Student: The target is a PadR family transcriptional regulator from Actinomycetes.

Target sequence: MRERTFLILLALTPQARDGSGITRAVRELSGGAVSLRAATLYGELDRLTGCELIEVDREEAWRGRMRRYYRLDYHGAIELDRQSALRRRAAAMGGGAGAAMGGGLGAGGGSLWRILLRGLSH

Starting binder: MRRRLSRRERRRRRRRRRRRERRFRRFLQKKMQPLLKKLAKQGVNDPSAKLLAMVDLNSEFVKENRREA

The predicted pose of the binder on its target:
């Protein structure tokens, strides 16, 4: 799972969001490192909907345009947990030298969240 | 031999599944929103700390939901 996909799912855990809301939340969660272009965002939203990880919550007509809100699906929360567990296991196996096992606060916390966001590309 | 589900049985299964999914979503939101408010009130605006707290809460909820299923 790509970093941007992980962040999209996480951004939907507190509430349903429309496309601009997701972009804003992803940017905030990544500390400004991830800025989704519209084409990339909606391509991912379509894929995630087809995989049943998210679903359309509602649609609103606003100023002649359609605003579509997405919500996290039950399977999306499960997949998010699975991805988090895989990344923690990789860190525990010594993939990050000196990575803390005890909670990831402080300097070690920064390394852990980068591992969680990047994922294993293999 | 596999047993075919009737239309009535298929409708009941869909309704039960959707109720469970709505309950799960509501409970996750009810825990996640106060977490974010608490972090803001404590002045925790570090994206890494917020992200990890959200990941941990989601994991806890997934584990609880599996026990209820």
């Amino acid at each position: 799972m790509r970093e941007r996909t992980f962040l999209i799912l996480l951004a939907l855990t507190p509430q349903a969001r429309d496309g601009s809301g997701i972009t804003r939340a992803v940017r905030e969660l990544s500390g400004g490192a991830v800025s989704l272009r519209a084409a990339t965002l909606y391509g991912e939203l379509d894929r995630l909907t087809g995989c049943e990880l998210i679903e359309v919550d509602r649609e609103e007509a606003w100023r002649g345009r359609m605003r579509r809100y997405y919500r996290l699906d039950y399977h999306g929360a499960i997949e998010l947990d699975r991805q988090s567990a895989l990344r923690r296991r990789a860190a525990a196996m010594g993939g990050g030298a000196g990575a803390a096992m005890g909670g990831g606060l402080g300097a070690g916390g920064g390394s852990l969240w980068r591992i969680l966001l990047r994922g294993l590309s293999h | 031999m596999r047993r075919r589900l009737s239309r009535r049985e298929r409708r009941r299964r869909r309704r039960r599944r959707r109720r469970r999914e709505r309950r799960f979503r509501r409970f996750l939101q009810k825990k996640m929103q106060p977490l974010l408010k608490k972090l803001a009130k404590q002045g925790v605006n570090d994206p890494s700390a917020k992200l990890l707290a959200m990941v941990d809460l989601n994991s806890e909820f997934v584990k609880e939901n599996r026990r209820e299923a």

Every structure and binding outcome here is a computed prediction, not a measurement.

The first candidate carries Q33E and V62R. Binder Q33 hydrogen-bonds to the target's P14 backbone, while V62 rests against target A77, I78 and D81. Does it bind better?

Tutor: No, it is predicted to be far worse, and no reliable pose emerges. Arginine may crowd valine's partly hydrophobic site, and glutamate cannot donate glutamine's hydrogen bond. Either could be responsible.

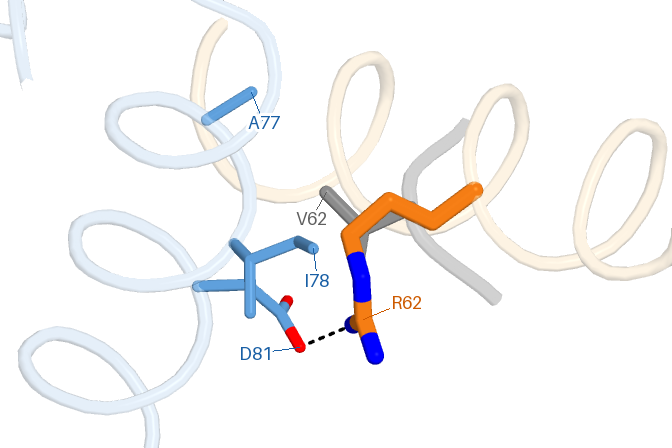
V62R beside target A77, I78 and D81, with the old side chain gray, the new one orange and target residues blue. Only one of the repeated predictions is pictured each time, with dashes for its possible hydrogen bonds; the text counts only contacts that most of the models share.

Student: Neither K31 nor A69 makes steady contact with the target. Do K31A and A69Q tend to improve or spoil binding?

Tutor: They improve predicted binding, and this becomes the running best. A31 still has no steady partner, Q69 only grazes target Y74, and binder K63 comes near the like-charged target R88. These contacts don't explain the gain.

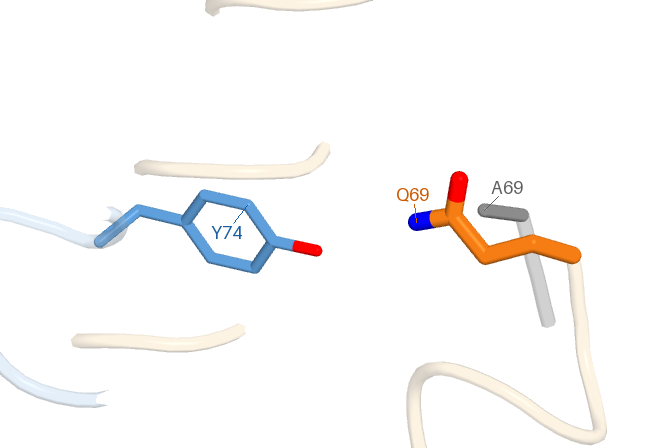
A69Q beside target Y74.

Student: In the binder's second helix, K50 leans on target L29 and S59 hydrogen-bonds to target D81. Assess whether K50M with S59W damages binding.

Tutor: It does; predicted binding suffers badly, with no dependable placement. Tryptophan may be too bulky for the serine's polar site, though K50M could contribute.

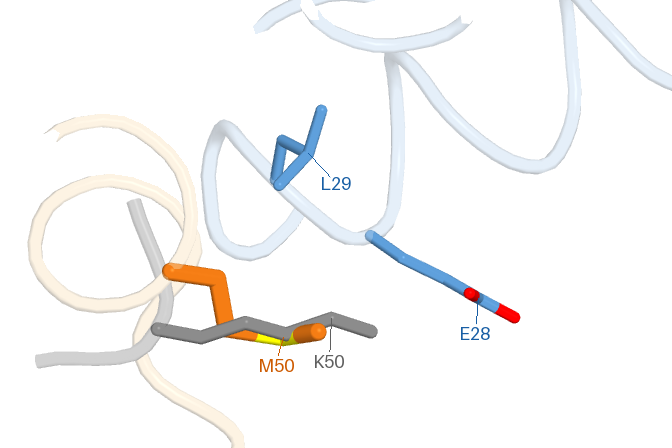
K50M overlaid on the earlier pose, near target E28 and L29.

Student: Along that helix, L51 touches target L10, and V55 touches target F6, L10 and W113. Do L51V and V55E compromise binding relative to the running best?

Tutor: No, they are a predicted improvement, and both are carried forward. The binder shifts, letting V51 meet L10 and L29, while E55 keeps F6 and hydrogen-bonds to target S84. Binder K63 also leaves target R88. A compact hydrophobic residue and a new polar anchor may suit this surface, but their effects can't be separated.

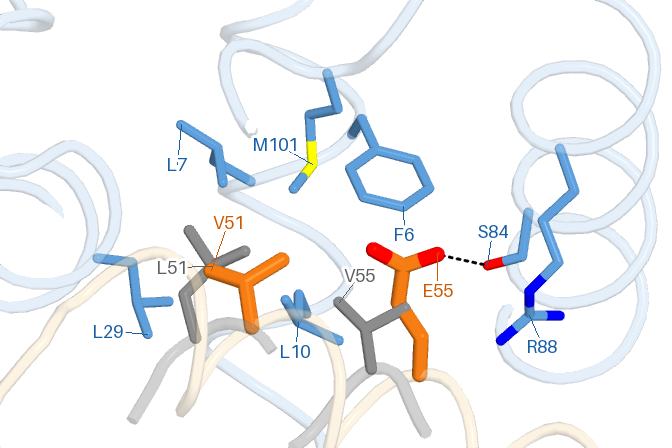
L51V and V55E among target F6, L10, L29 and S84.

Student: Binder E21, in the first helix, lies against target Y74, and D56 forms a salt bridge with target R88. Is binding lost with E21Y and D56W?

Tutor: Yes, predicted binding declines sharply. In a shifted pose, Y21 meets target R71 and hydrogen-bonds to the L72 backbone, while W56 meets target W113 and L117. The salt bridge is gone, and binder F24 leaves Y74 and A77. The large rings seem to win contacts at the expense of better ones.

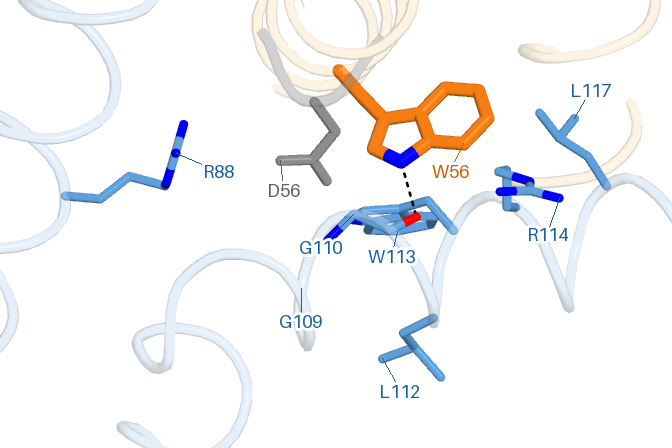
D56W near target R88, W113 and L117.

Student: Binder L35 just brushes target L116, and V51 sits against target L10 and L29. Does the binder do better with L35P and V51M?

Tutor: No, much worse in the prediction. P35 meets target W113 and M51 adds target L7, but the binder moves, pulling its F24 off Y74 and A77 and its Q33 off P14. Proline may distort the first helix, or methionine may overfill its site.

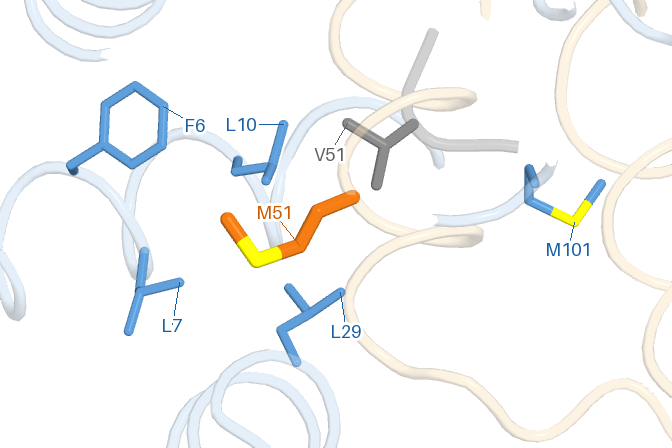
V51M near target L7, L10 and L29.

Student: What about E21M and S59R, replacing the contact with target Y74 and the hydrogen bond to target D81? Do they improve or spoil binding?

Tutor: They are expected to spoil it. M21 retains Y74 and R59 forms a salt bridge with D81, but the pose shifts, and binder E55 trades its hydrogen bond to S84 for a salt bridge with target R88. The new charge pairs apparently don't compensate for the altered fit.

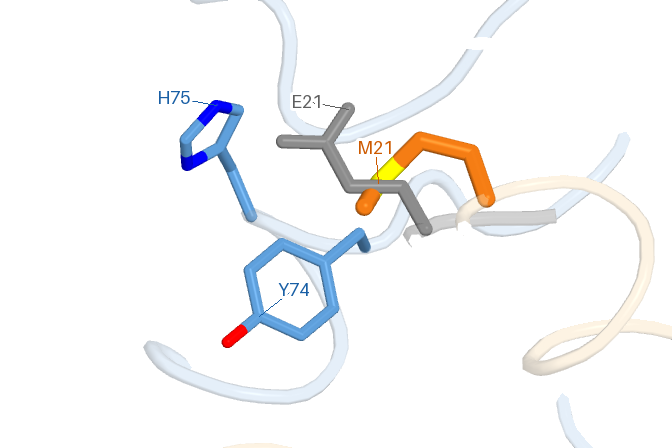
E21M beside target Y74 and H75.

Student: Binder R25, in the first helix, lies against target R71, another positive residue. Assess whether R25M damages binding.

Tutor: It doesn't; predicted binding improves, giving a new running best. M25 settles against target L72, D73, Y74 and A77, while binder F24 and V62 give up A77. This mutation comes alone, so it earns the credit. It probably relieves charge repulsion while laying a flexible, nonpolar chain across the patch.

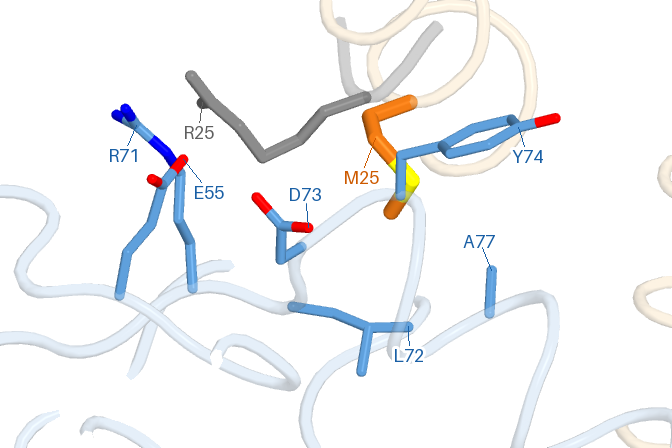
R25M among target R71, L72, D73, Y74 and A77.

Student: Binder A49 has no steady partner, and E60 rests on target W113. Do A49S and E60D compromise binding?

Tutor: Yes, severely, according to the prediction. The binder adopts a different pose, where neither new residue holds a contact. Aspartate may be too short to reach W113, and both mutations could weaken the second helix, since alanine and glutamate are better helix formers.

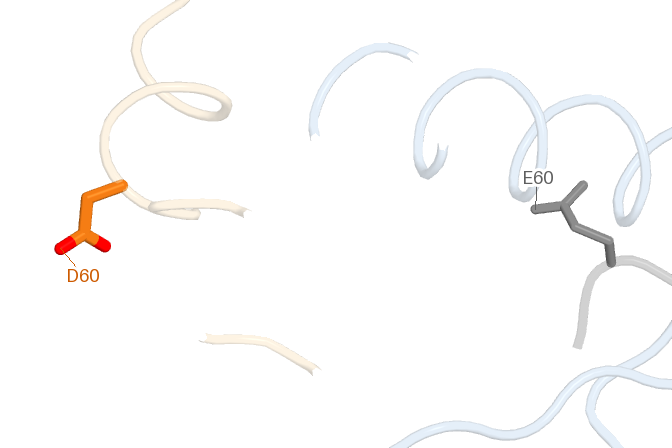
E60D, with the old binder overlaid on the new pose and no target residue close enough to draw.

Student: Binder Q33 hydrogen-bonds to the target's P14 backbone, and N65 to target Y74. Is binding lost with Q33R and N65H?

Tutor: No, predicted binding is preserved, and the running best stands. R33 still touches P14 without the hydrogen bond, H65 both bonds to and leans on Y74, and binder K38 gains target L120. The bond to P14 may be dispensable, or the added contacts may offset its loss.

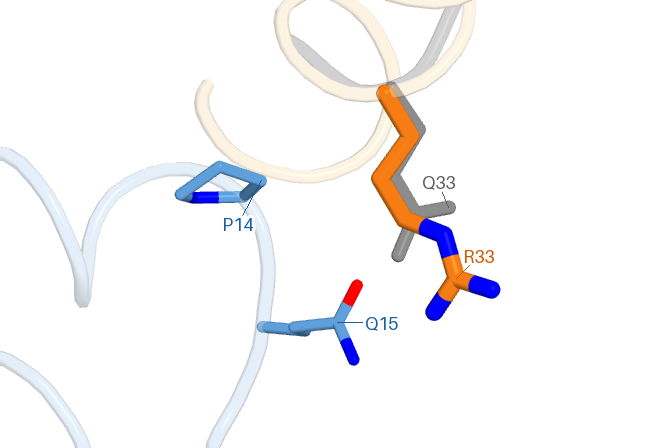
Q33R beside target P14 and Q15.

Student: Binder E21 touches target Y74, while L28 only skims target A77. Is binding better with E21F and L28F?

Tutor: No, the predicted result is far worse. F21 covers target D73, Y74 and A77, and F28 reaches target L117. However, the binder shifts, with its F24 losing Y74 and its M25 losing D73 and Y74. The added rings plausibly displace neighbors that already fit.

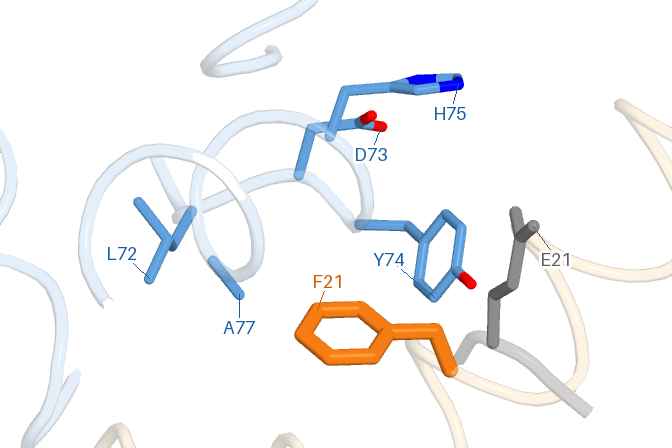
E21F near target D73, Y74 and A77.

Student: Binder Q29 lies against target P14, and S59 bonds to target D81. Do Q29I and S59P tend to improve or spoil binding?

Tutor: They spoil predicted binding badly, leaving no trustworthy pose. Proline removes the serine hydroxyl and may kink the second helix, although isoleucine could share the blame.

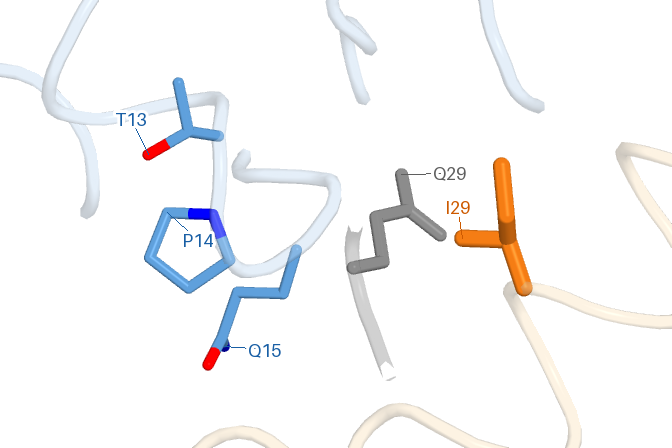
Q29I overlaid on the earlier pose, near target T13, P14 and Q15.

Student: Binder E55 touches target F6 and bonds to S84, and D56 now hydrogen-bonds to target W113. Assess whether E55P with D56S damages binding.

Tutor: It does; modelled binding suffers greatly. The binder sits in another pose, with neither replacement in steady contact. Removing neighboring polar anchors while putting proline into a helix probably undoes this part of the interface.

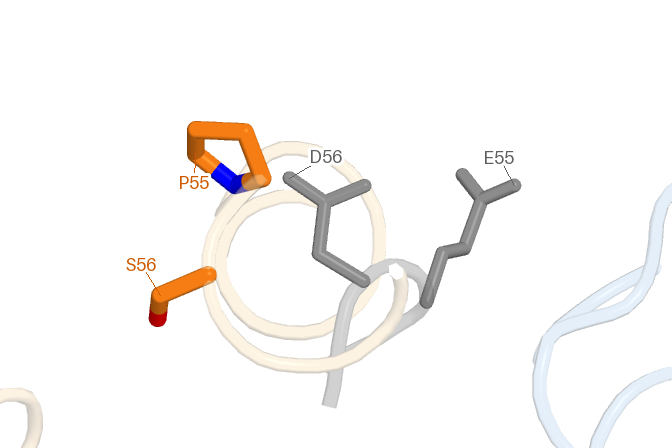
E55P and D56S, with the old binder overlaid on the new pose and no target residue close enough to draw.

Student: Binder R18 forms salt bridges with the target's E55 and D73, and V51 contacts target L10 and L29. Do R18Q and V51G compromise binding?

Tutor: Yes, heavily in the prediction, and no convincing complex forms. Glutamine lacks the charge for those bridges, while glycine likely leaves a hydrophobic gap and loosens the helix.

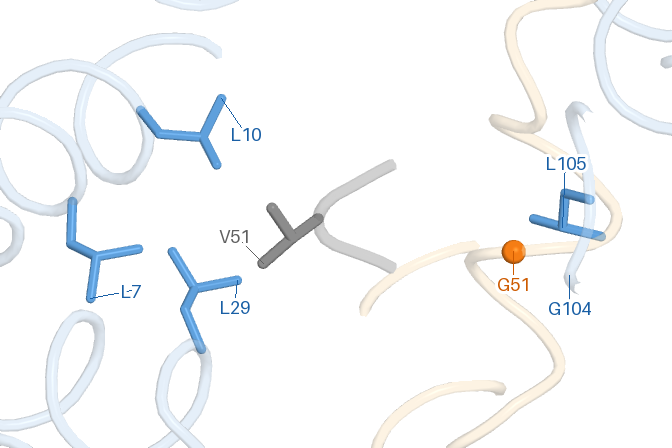
V51G overlaid on the earlier pose, near target L7, L10 and L29.

Student: Binder N58 bonds to the target's A77 backbone and touches L80, and N65 bonds to target Y74. Is binding lost with N58L and N65H?

Tutor: No, it is predicted to hold level, so neither is adopted. L58 lies against L80 and D81, perhaps replacing the hydrogen bond with nonpolar contact, and H65 keeps the bond to Y74. Binder R18's salt bridges disappear too, suggesting they aren't essential.

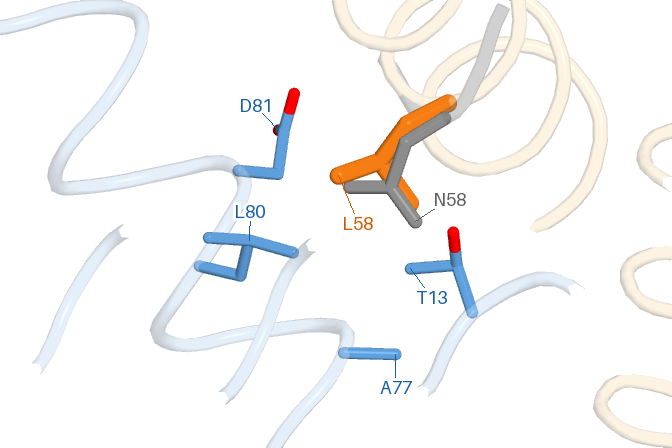
N58L among target A77, L80 and D81.

Student: Binder R7 has no steady target contact. Is binding better if R7P accompanies N65H, at the hydrogen bond to target Y74?

Tutor: No, the prediction is about the same, and the running best stays. P7 also lacks a partner, and H65 again bonds to Y74. Proline is probably tolerated this early in the first helix, clear of the interface.

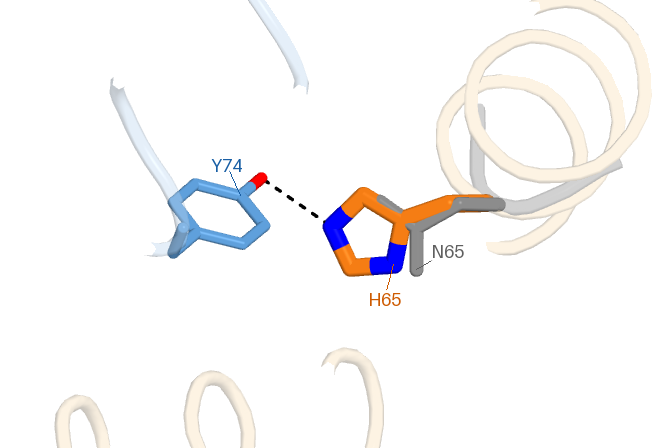
N65H beside target Y74.

Student: Binder M25 spans target L72, D73, Y74 and A77, and Q29 touches target P14. Do M25L and Q29I improve or spoil binding?

Tutor: They spoil it substantially in the model. I29 still touches P14, but L25 has no steady contact, and binder R18 loses its salt bridges. Branched leucine may lack methionine's reach, though Q29I isn't cleared, since both candidates carrying it fare badly.

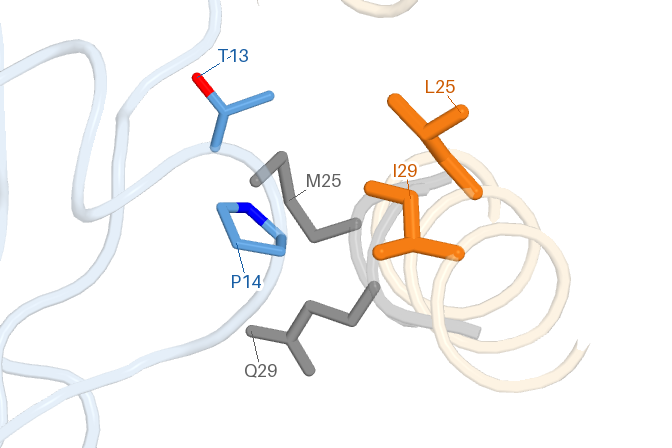
M25L and Q29I, with the old binder overlaid on the new pose, near target T13 and P14.

Student: Binder R17, in the first helix, has no steady partner on the target. Assess whether R17M damages binding.

Tutor: It doesn't; predicted binding is stable, and the mutation isn't kept. M17 finds no partner either, so there is probably little to gain or lose here.

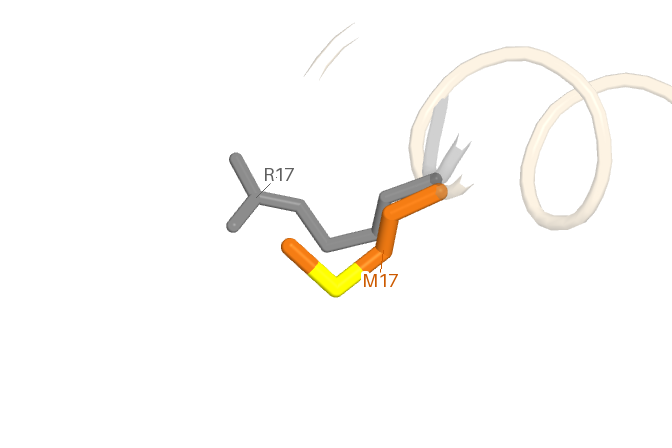
R17M, with no target residue close enough to draw.

Student: Which design is best overall?

Tutor: The one with K31A, A69Q, L51V, V55E and R25M. It is predicted to bind far better than the start, with a confidently modelled interface.

Final binder: MRRRLSRRERRRRRRRRRRRERRFMRFLQKAMQPLLKKLAKQGVNDPSAKVLAMEDLNSEFVKENRREQ

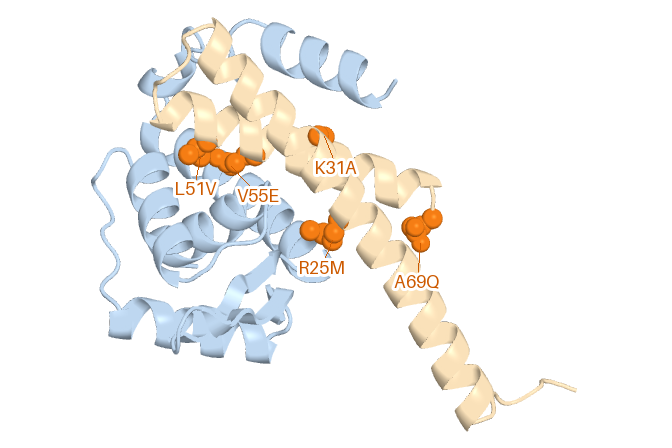
The final complex, with the target pale blue, the binder pale orange and the mutated side chains as orange spheres.

Student: What does this target want from a binder?

Tutor: The predictions favor methionine at binder position 25, against target L72 through Y74 and A77; that is the only gain traced to a single mutation. They also favor compact V51, beside M54, on the target's L10 and L29. Binder Q29, M32, Q33 and L36 surround target P14, while L57 and F61 supply hydrophobic contact with L117.

The favored polar partners are binder E55 for target S84, D56 and E60 for W113, and small S59 for D81. Position 65 accepts asparagine or histidine as a hydrogen-bond partner for Y74, and V62 rests against I78 and D81.

The predictions discourage a positive charge facing target R71, proline within the contacting stretches of helix, glycine at 51, and bulky replacements at 21, 28, 56, 59 or 62. Most of those warnings come from paired mutations, so individual blame is uncertain. Throughout, new contacts tend not to pay when they pull the binder off those it already has.